A surface that mixes aromatic rings with charged side chains poses a double problem: a binder must cover the rings while finding partners for any charges it takes out of water. The gamma subunit of dissimilatory sulfite reductase from Thermoproteus presents such a site, mostly on helices, and the binder here is an antibody Fv. All structures and binding outcomes below are computed, not measured.

Target sequence: MTSIKCPGEYRVGNATVSLDEWCFLRDPLSWNEEVAEWLAENLEGIRLTEAHWRVLRYLRSYWEKYGFCPPVKRLLMDLGVTFKDLYDLFPSGPADGACKIAGLPRPGGCV

Starting antibody: VH: QVQLVQSGAEVKKPGASVKVSCKAFGYTLTSFVIHWVRQAPGQGLEWVGWINPNRGRTNYAQKFQGRVTMTRDTSISTAYMELSRLRSDDTAVYYCARDDHNIRAFDIWGQGTMVTVSS VL: DIQMTQSPSSVSASVGDRVTIACRASESIRITHNWYQQRPGKAPQLLIYAADTLHSGVPSRFSGSGSGTDFTLTINSLQPEDFATYYCQQNGITTSTFGGGTKLEIK

The predicted pose of the binder on its target:
């Protein structure tokens, strides 16, 4: 297992994954599902199930449409999940877990 | 005041294309999603698709996939919808509308553009 | 795709009446449900968003309710300017869908 250092650059398939000092993907457009699986394994130590993908696809679709990350409360209401459900899926939570694996900008720009 | 102003009425023959413009006033075009909605005479509202003007991302209703193209020119605060291979049942008023992610609703609508397709 | 079914398709009522319009979604749609009013010859106007929240400037005689799949628009004490067509909408992340409309006519 390779230890991940941030900031840093890594090869994932044909993509170059460039991580900032907080381990967020610098370019959301370099993201794909293989990159998401790599981030999940190497940053959270999890394997992505359909339940995880439901959250990640929601986050990516919201950002692709509106250009913003949803607030956590909006995410919970839209998906019909609890805060506990979200933490069970992403141990580091909505920002440092789910948004990071979704390849989206560091929270603080979400409203 | 905030408004969307659309281009004027168009009369087209079957097989042609039409490009409708939608110019934003009083707000920053790239901060909101623009939807296109059409309404055939005496009929209800039918969603065509959306464009995010910031990066030009789009999503189209399946019915229009392959015939509709939505674009924008941010330098003149204008969004466009082009519909190709027109047929008589494309005759409708075409509206643009602004989608605010805070309320997830269309709070500002253009005045509509009548597109008539007749042989 | 989410289907939106509105009922009734038309209603005749008098000034002062109370009118209720129903909208059913084919799937649960939490806070993305909206209502629009369209007067003859005009563009639609936002009336209610998030199922129950009145848009700015909308009179308090209008109210919305519902969650999940079943939504209702209620107009108390109809005024002459309320005779219009009303559309419900689901405005999702990927797509949006309108109901078939309800035409409110003066008796």
């Amino acid at each position: 297992m390779t230890s991940i250092k941030c900031p840093g650059e890594y090869r994932v398939g044909n993509a170059t994954v460039s991580l900032d000092e907080w381990c967020f993907l610098r370019d959301p457009l370099s993201w794909n599902e293989e990159v998401a699986e790599w981030l999940a394994e190497n940053l959270e130590g999890i394997r992505l199930t359909e339940a995880h993908w439901r959250v990640l696809r929601y986050l990516r679709s919201y950002w692709e449409k509106y250009g913003f990350c949803p607030p956590v409360k909006r995410l919970l209401m839209d998906l019909g999940v609890t805060f506990k459900d979200l933490y069970d899926l992403f141990p580091s939570g909505p920002a440092d877990g789910a948004c990071k694996i979704a390849g989206l900008p560091r929270p603080g720009g979400c409203v | 005041q905030v408004q969307l102003v659309q281009s004027g009425a168009e009369v087209k023959k079957p097989g042609a294309s039409v490009k409708v413009s939608c110019k934003a006033f009083g707000y920053t075009l790239t901060s909101f999603v623009i939807h296109w909605v059409r309404q055939a005479p005496g009929q209800g509202l039918e969603w065509v698709g959306w464009i995010n003007p910031n990066r030009g991302r789009t999503n189209y209703a399946q019915k229009f996939q392959g015939r509709v193209t939505m674009t924008r020119d941010t330098s003149i605060s204008t969004a466009y919808m082009e519909l190709s291979r027109l047929r008589s049942d494309d005759t409708a008023v075409y509206y643009c509308a602004r989608d605010d992610h805070n309320i997830r609703a269309f709070d500002i609508w253009g005045q509509g553009t009548m597109v008539t397709v007749s042989s | 795709d989410i289907q939106m079914t509105q009922s009734p398709s038309s209603v005749s009522a008098s000034v002062g009446d109370r009118v209720t319009i129903a909208c059913r979604a084919s799937e649960s749609i939490r806070i993305t449900h909206n209502w629009y009013q369209q007067r003859p010859g005009k563009a639609p106007q936002l009336l209610i968003y998030a199922a129950d929240t009145l848009h700015s400037g909308v009179p308090s005689r209008f109210s919305g309710s519902g969650s999940g799949t079943d939504f209702t628009l209620t107009i108390n004490s109809l005024q002459p300017e309320d005779f219009a067509t009303y559309y419900c909408q689901q405005n999702g992340i990927t797509t949006s869908t309108f109901g078939g409309g309800t035409k409110l006519e003066i008796k």

Numbering runs sequentially along each chain, not by an antibody scheme. At the start, target K65 forms a salt bridge with heavy-chain D99, hydrogen-bonds to light-chain N91 and the backbone of light-chain G92, and lies against heavy-chain V33 and W50. The heavy-chain CDR3 loop also reaches target Y62, Y66, F68, R74 and D78. Each candidate is built on and compared with the reference, the best design so far, which is initially this antibody.

Heavy-chain N102W + light-chain N91W: a far worse binder, by prediction. In the reference, the heavy-chain asparagine hydrogen-bonds through its backbone to target R74, and the light-chain one bonds to target K65. The candidate has no reliable bound arrangement, so its contacts cannot be read. Tryptophan may be too bulky at either position, but the pair does not tell us which.

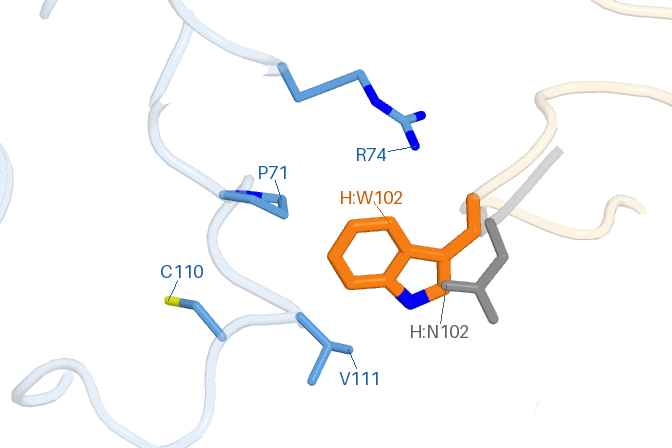
Heavy-chain N102W laid onto the reference pose near target P71, R74 and V111, with the old side chain gray, the new one orange and target residues blue. Only one of the repeated predictions is pictured each time, with dashes for its possible hydrogen bonds; the discussion ignores those that don't recur across predictions.

Heavy-chain D99N is predicted to weaken affinity for the target sharply. Besides pairing with target K65, the aspartate hydrogen-bonds to and rests against target Y66. Asparagine has almost the same shape but no charge, and with it the antibody cannot be placed with confidence. So conservative a swap suggests that the negative charge itself matters, probably by compensating an enclosed lysine.

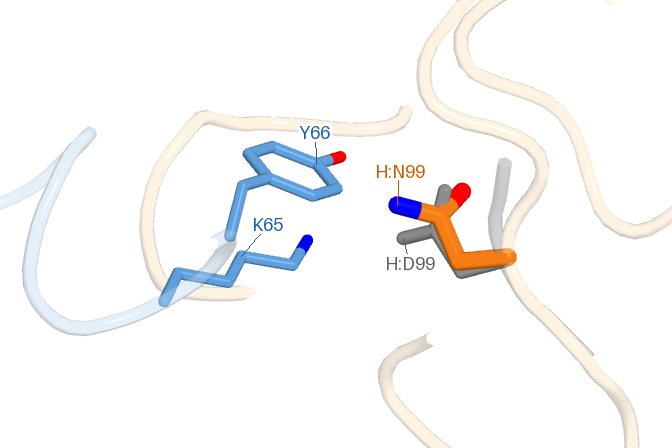
Heavy-chain D99N overlaid on the reference pose, with target K65 and Y66.

Under heavy-chain V33Y + N52F, modelled binding is far worse. The valine sits against target K65 and Y66, and the asparagine bonds to the K65 backbone. No trustworthy complex emerges with the rings in their place. Phenylalanine cannot supply that side-chain hydrogen bond, and either ring could crowd the site.

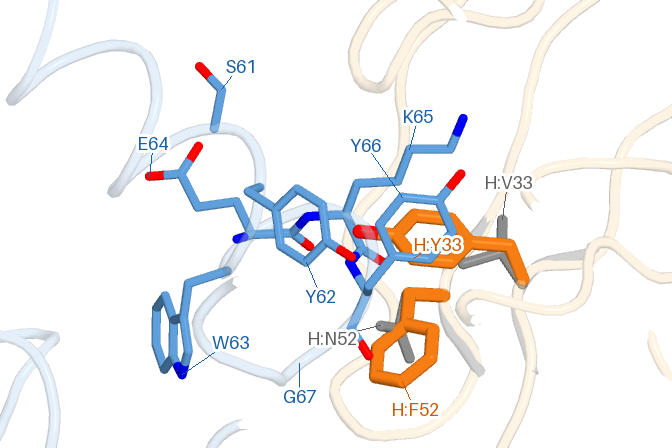
Heavy-chain V33Y + N52F overlaid on the reference pose, beside target S61 through G67.

Following heavy-chain D99V + light-chain I93L, predicted binding is greatly reduced. Valine removes the charge facing target K65, while leucine reshapes a side chain that lies across target Y58, S61 and Y62. The new contacts are uncertain. Given heavy-chain D99N, the lost charge could suffice, so we learn little about the leucine.

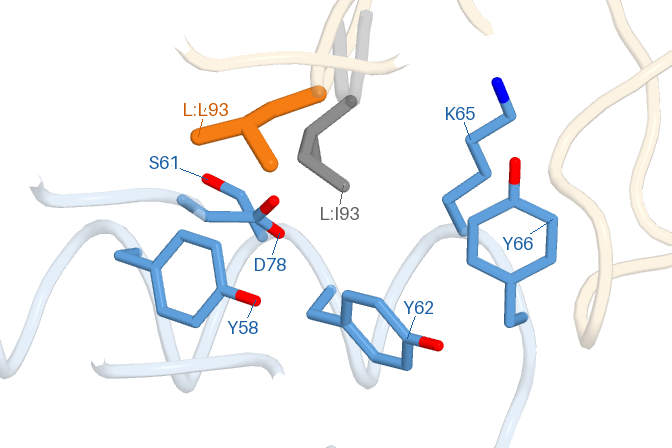
Light-chain I93L overlaid on the reference pose, near target Y58, S61 and Y62.

The next candidate carries heavy-chain R55A + D100S, and its computed binding is about on par with the reference. Alanine gives up the arginine's contact with target W63, while serine, like the aspartate before it, only grazes target Y66. Nearby, heavy-chain R57 trades its salt bridge with target E64 for hydrogen bonds to the backbone of W63 and E64. The losses may be small or offset, and neither swap is kept.

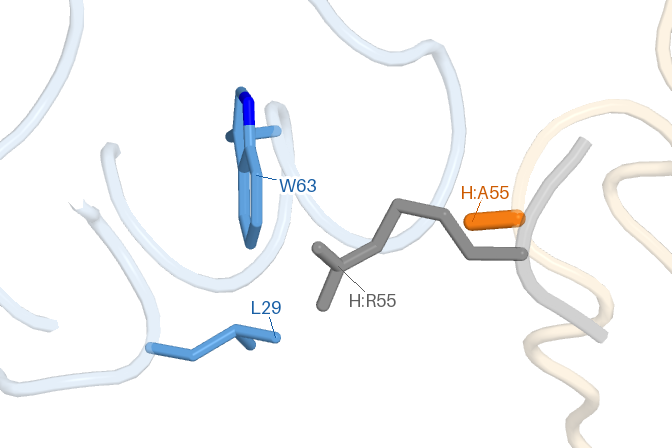
Heavy-chain R55A with target L29 and W63.

Heavy-chain L29F + R57T: essentially no change in predicted binding. Heavy-chain position 29 makes no lasting contact with the target in either form. Threonine replaces the arginine's packing and salt bridge at target E64 with a hydrogen bond to that residue's backbone. This salt bridge therefore looks replaceable, unlike the one to target K65. The reference stays.

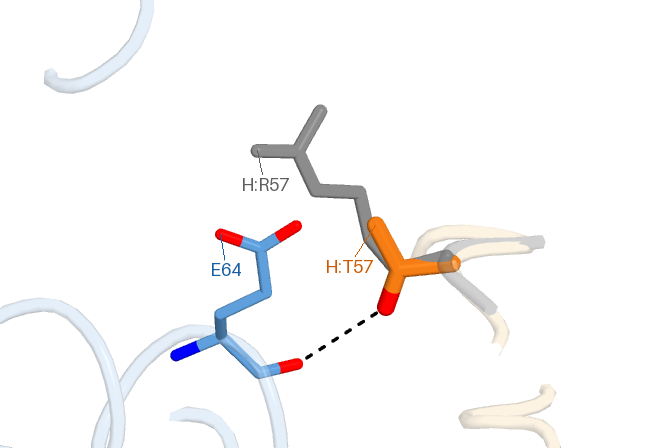
Heavy-chain R57T with target E64.

Heavy-chain H101V leaves expected affinity about as it is. Histidine hydrogen-bonds to target Y62 and leans on Y66 and F68; valine loses the bond but still meets those rings. Nonpolar contact seems to be this position's main contribution. The swap is not carried forward.

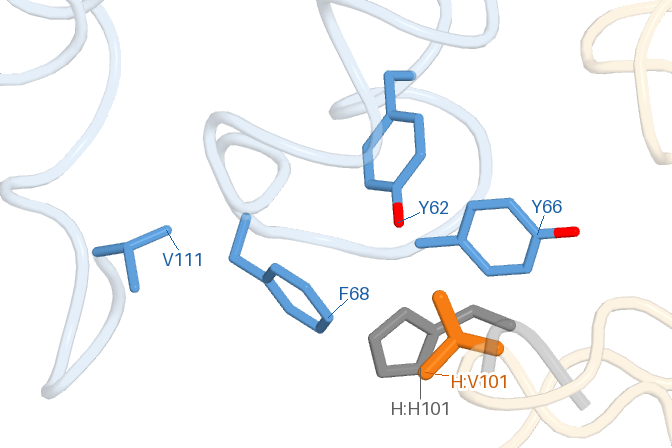
Heavy-chain H101V among target Y62, Y66, F68 and V111.

Under heavy-chain W50D + light-chain N91Y, computed binding is much worse. Both original residues attend to target K65, the tryptophan by packing and the asparagine by a hydrogen bond, and the candidate finds no dependable fit. Another acid near a lysine may look attractive, but lysine also has a hydrocarbon stem that benefits from cover. Lost cover or crowding by tyrosine could each be responsible.

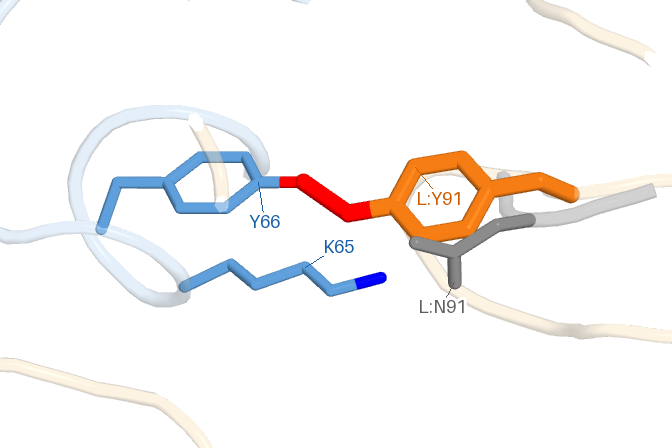
Light-chain N91Y with target K65 and Y66.

Following light-chain I29R + I31G, predicted binding falls steeply. The first isoleucine has no persistent target contact, and the second merely brushes target D78, yet the candidate's placement becomes uncertain. The contacts do not explain this. One possibility is that these side chains support the shape of the light-chain CDR1 loop.

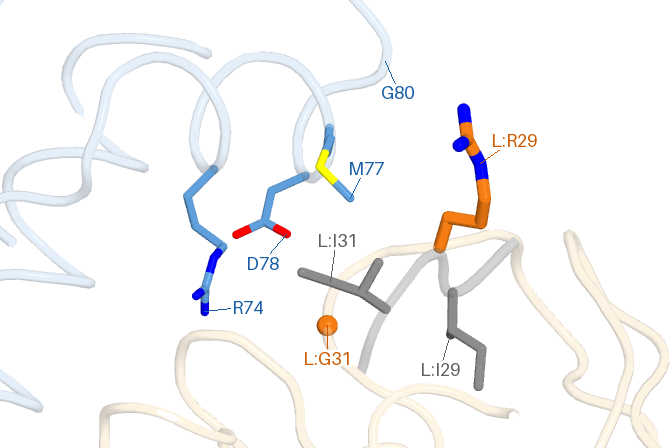
Light-chain I29R + I31G overlaid on the reference pose, near target R74, M77 and D78.

For heavy-chain W50E + H101V, modelled binding is far weaker than that of the reference. The tryptophan normally covers target K65 and the histidine meets target Y62, Y66 and F68, but no credible complex shows what their replacements do. Because H101V alone is tolerated, suspicion falls on W50E. Again, an acid seems a poor substitute for a broad ring beside the lysine.

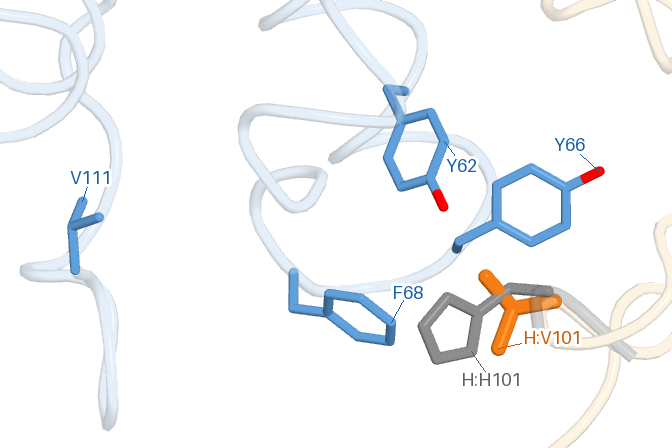
Heavy-chain H101V with target Y62, Y66, F68 and V111.

Heavy-chain V33L: a far worse predicted binder. Valine nestles against target K65 and Y66, whereas leucine leaves the binding geometry unresolved. Both are hydrophobic, but leucine is a carbon larger and branches farther from the backbone. The likely lesson is that space here is tight, which also fits the earlier candidate with tyrosine at this position.

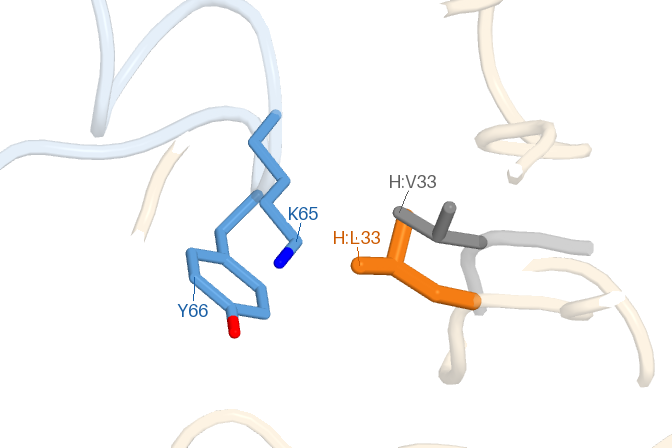
Heavy-chain V33L with target K65 and Y66.

Light-chain T32N + H33L improves predicted affinity for the target. Neither original residue holds a steady contact, but the new asparagine hydrogen-bonds to target R74 and D78. An amide can both accept and donate, which suits a neighbouring base and acid. Those bonds are a plausible source of the gain, although the leucine, which still does not engage the target, may help indirectly. Both swaps enter the reference.

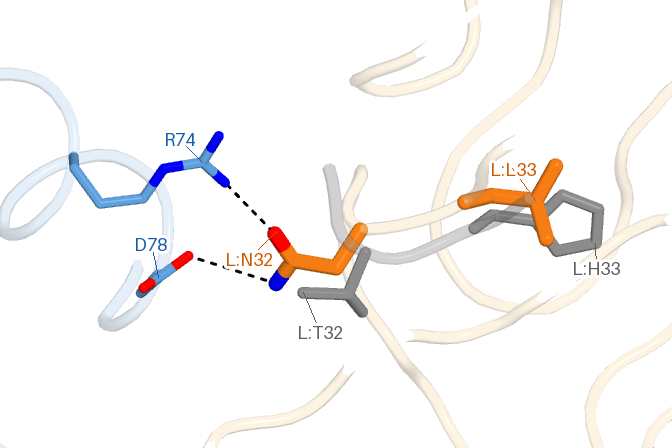
Light-chain T32N + H33L with target R74 and D78.

Under heavy-chain D99I + light-chain R30N, expected binding is far worse. In the updated reference, light-chain R30 touches target D78 and L79 and bonds to the D78 backbone, while lying near the like charge of target R54. The candidate gives no reliable picture of new contacts. Isoleucine removes the charged partner of target K65, which could account for the drop and mask any effect of R30N.

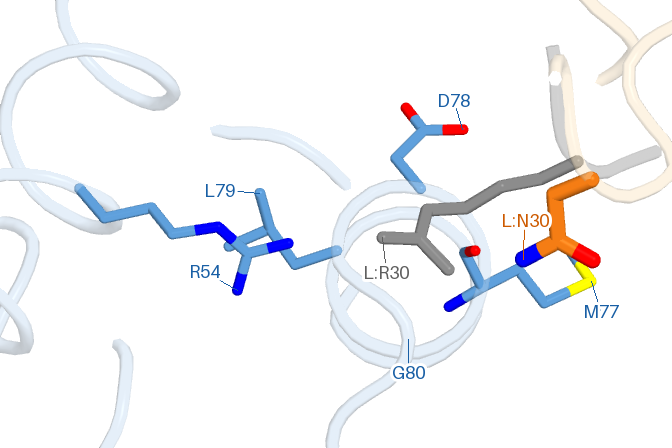
Light-chain R30N overlaid on the reference pose, near target R54, D78 and L79.

Following heavy-chain R57F + light-chain R30G, predicted binding is enhanced. Phenylalanine exchanges the salt bridge to target E64 for packing against W63 and E64. Glycine abandons the light-chain arginine's contacts but also removes its positive charge from beside target R54. Elsewhere, heavy-chain N52 gains a bond to the target E64 backbone, while heavy-chain H101 loses touch with target P71 and light-chain I93 with target Y58. Aromatic packing, relief of repulsion or both may outweigh the losses, and both swaps are carried forward.

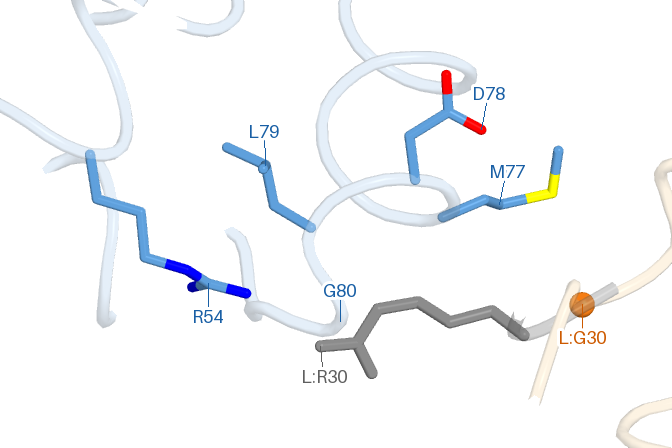
Light-chain R30G with target R54, D78 and L79.

With heavy-chain D99S, computed binding is weaker than that of the reference. Serine keeps none of the aspartate's steady contacts with target K65 and Y66. Heavy-chain R104 also slips off target Y66, and light-chain N32 loses its bond to target R74. The heavy-chain N102 backbone picks up R74 and light-chain I93 regains target Y58, apparently without making up the difference. Serine is short and neutral, consistent with a need for charge here, and the aspartate stays.

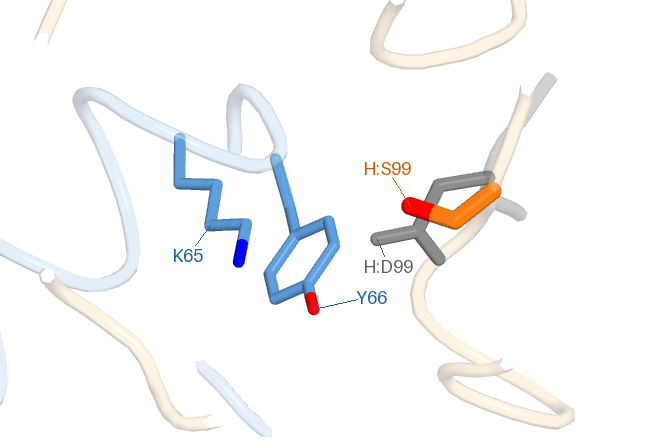
Heavy-chain D99S with target K65 and Y66.

Heavy-chain R104Y: a better binder in the prediction. Arginine lies against target Y66 and R74 and forms a salt bridge with D78, but brings its positive charge close to R74. Tyrosine retains the packing, sheds the charge, and both contacts and hydrogen-bonds to target Y62. The light-chain N91 backbone gains a bond to target R74, and light-chain I93 returns to target Y58. In exchange, the salt bridge goes, light-chain I31 leaves target M77, and light-chain N32 loses its bonds to target R74 and D78. A neutral ring appears to suit this patch better, and the candidate becomes the reference.

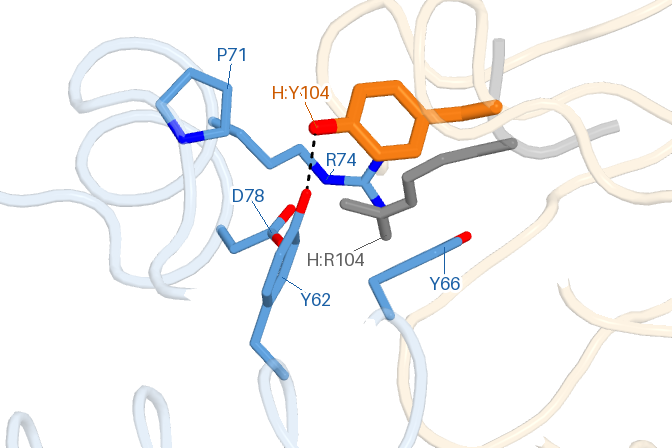
Heavy-chain R104Y among target Y62, Y66, R74 and D78.

Under light-chain G92D, modelled binding is largely unaffected. Glycine and aspartate each hydrogen-bond to target K65 through the backbone, which probably explains why adding this side chain matters little. The acid gains no salt bridge, and the reference keeps its glycine.

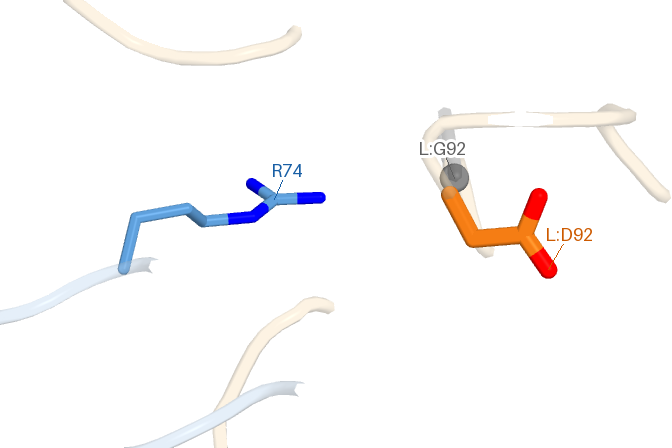
Light-chain G92D with target R74.

The best design overall carries heavy-chain R57F + R104Y and light-chain R30G + T32N + H33L. It is predicted to bind far better than the starting antibody, and its interface is modelled with confidence.

Its sequence: VH: QVQLVQSGAEVKKPGASVKVSCKAFGYTLTSFVIHWVRQAPGQGLEWVGWINPNRGFTNYAQKFQGRVTMTRDTSISTAYMELSRLRSDDTAVYYCARDDHNIYAFDIWGQGTMVTVSS VL: DIQMTQSPSSVSASVGDRVTIACRASESIGINLNWYQQRPGKAPQLLIYAADTLHSGVPSRFSGSGSGTDFTLTINSLQPEDFATYYCQQNGITTSTFGGGTKLEIK

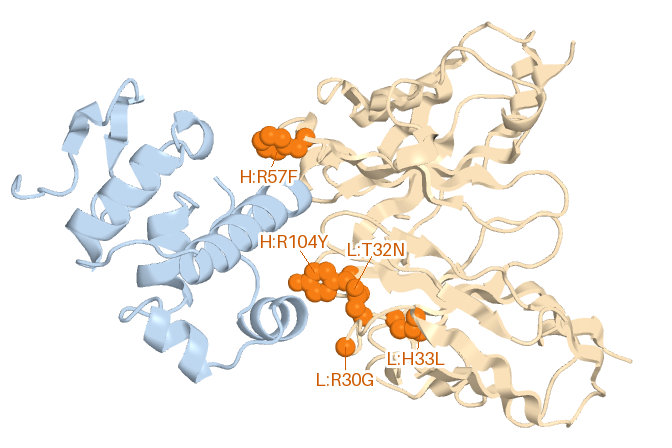
The whole final complex, with the target pale blue, the antibody pale orange and side chains that differ from the start as orange spheres.

Above all, the predictions favor a close-fitting enclosure around target K65 and Y66. Heavy-chain D99 supplies the negative charge, heavy-chain V33 a compact branched side chain, and heavy-chain W50 a broad aromatic cover. Small amides at heavy-chain N52 and light-chain N91 add hydrogen bonds, as does the backbone at light-chain position 92. The cases for D99 and V33 rest on single swaps, while those for W50, N52 and N91 come only from pairs.

Around that core, the predictions favor neutral side chains against the target's rings. Tyrosine at heavy-chain 104 meets target Y62, Y66 and R74, histidine or valine at heavy-chain 101 covers target Y66 and F68, and light-chain I93 spans target Y58, S61 and Y62. Phenylalanine at heavy-chain 57, beside target W63, is favored together with glycine at light-chain 30. Light-chain N32 and L33 are likewise supported as a pair, although the asparagine's bonds do not survive in the best design.

The changes to avoid, on these predictions, are neutralizing heavy-chain D99, enlarging the small residues around target K65, trading its aromatic cover for an acid, and combining light-chain I29R + I31G. Positive charge near target R54 or R74 also looks worth avoiding, even when the arginine that carries it makes other contacts.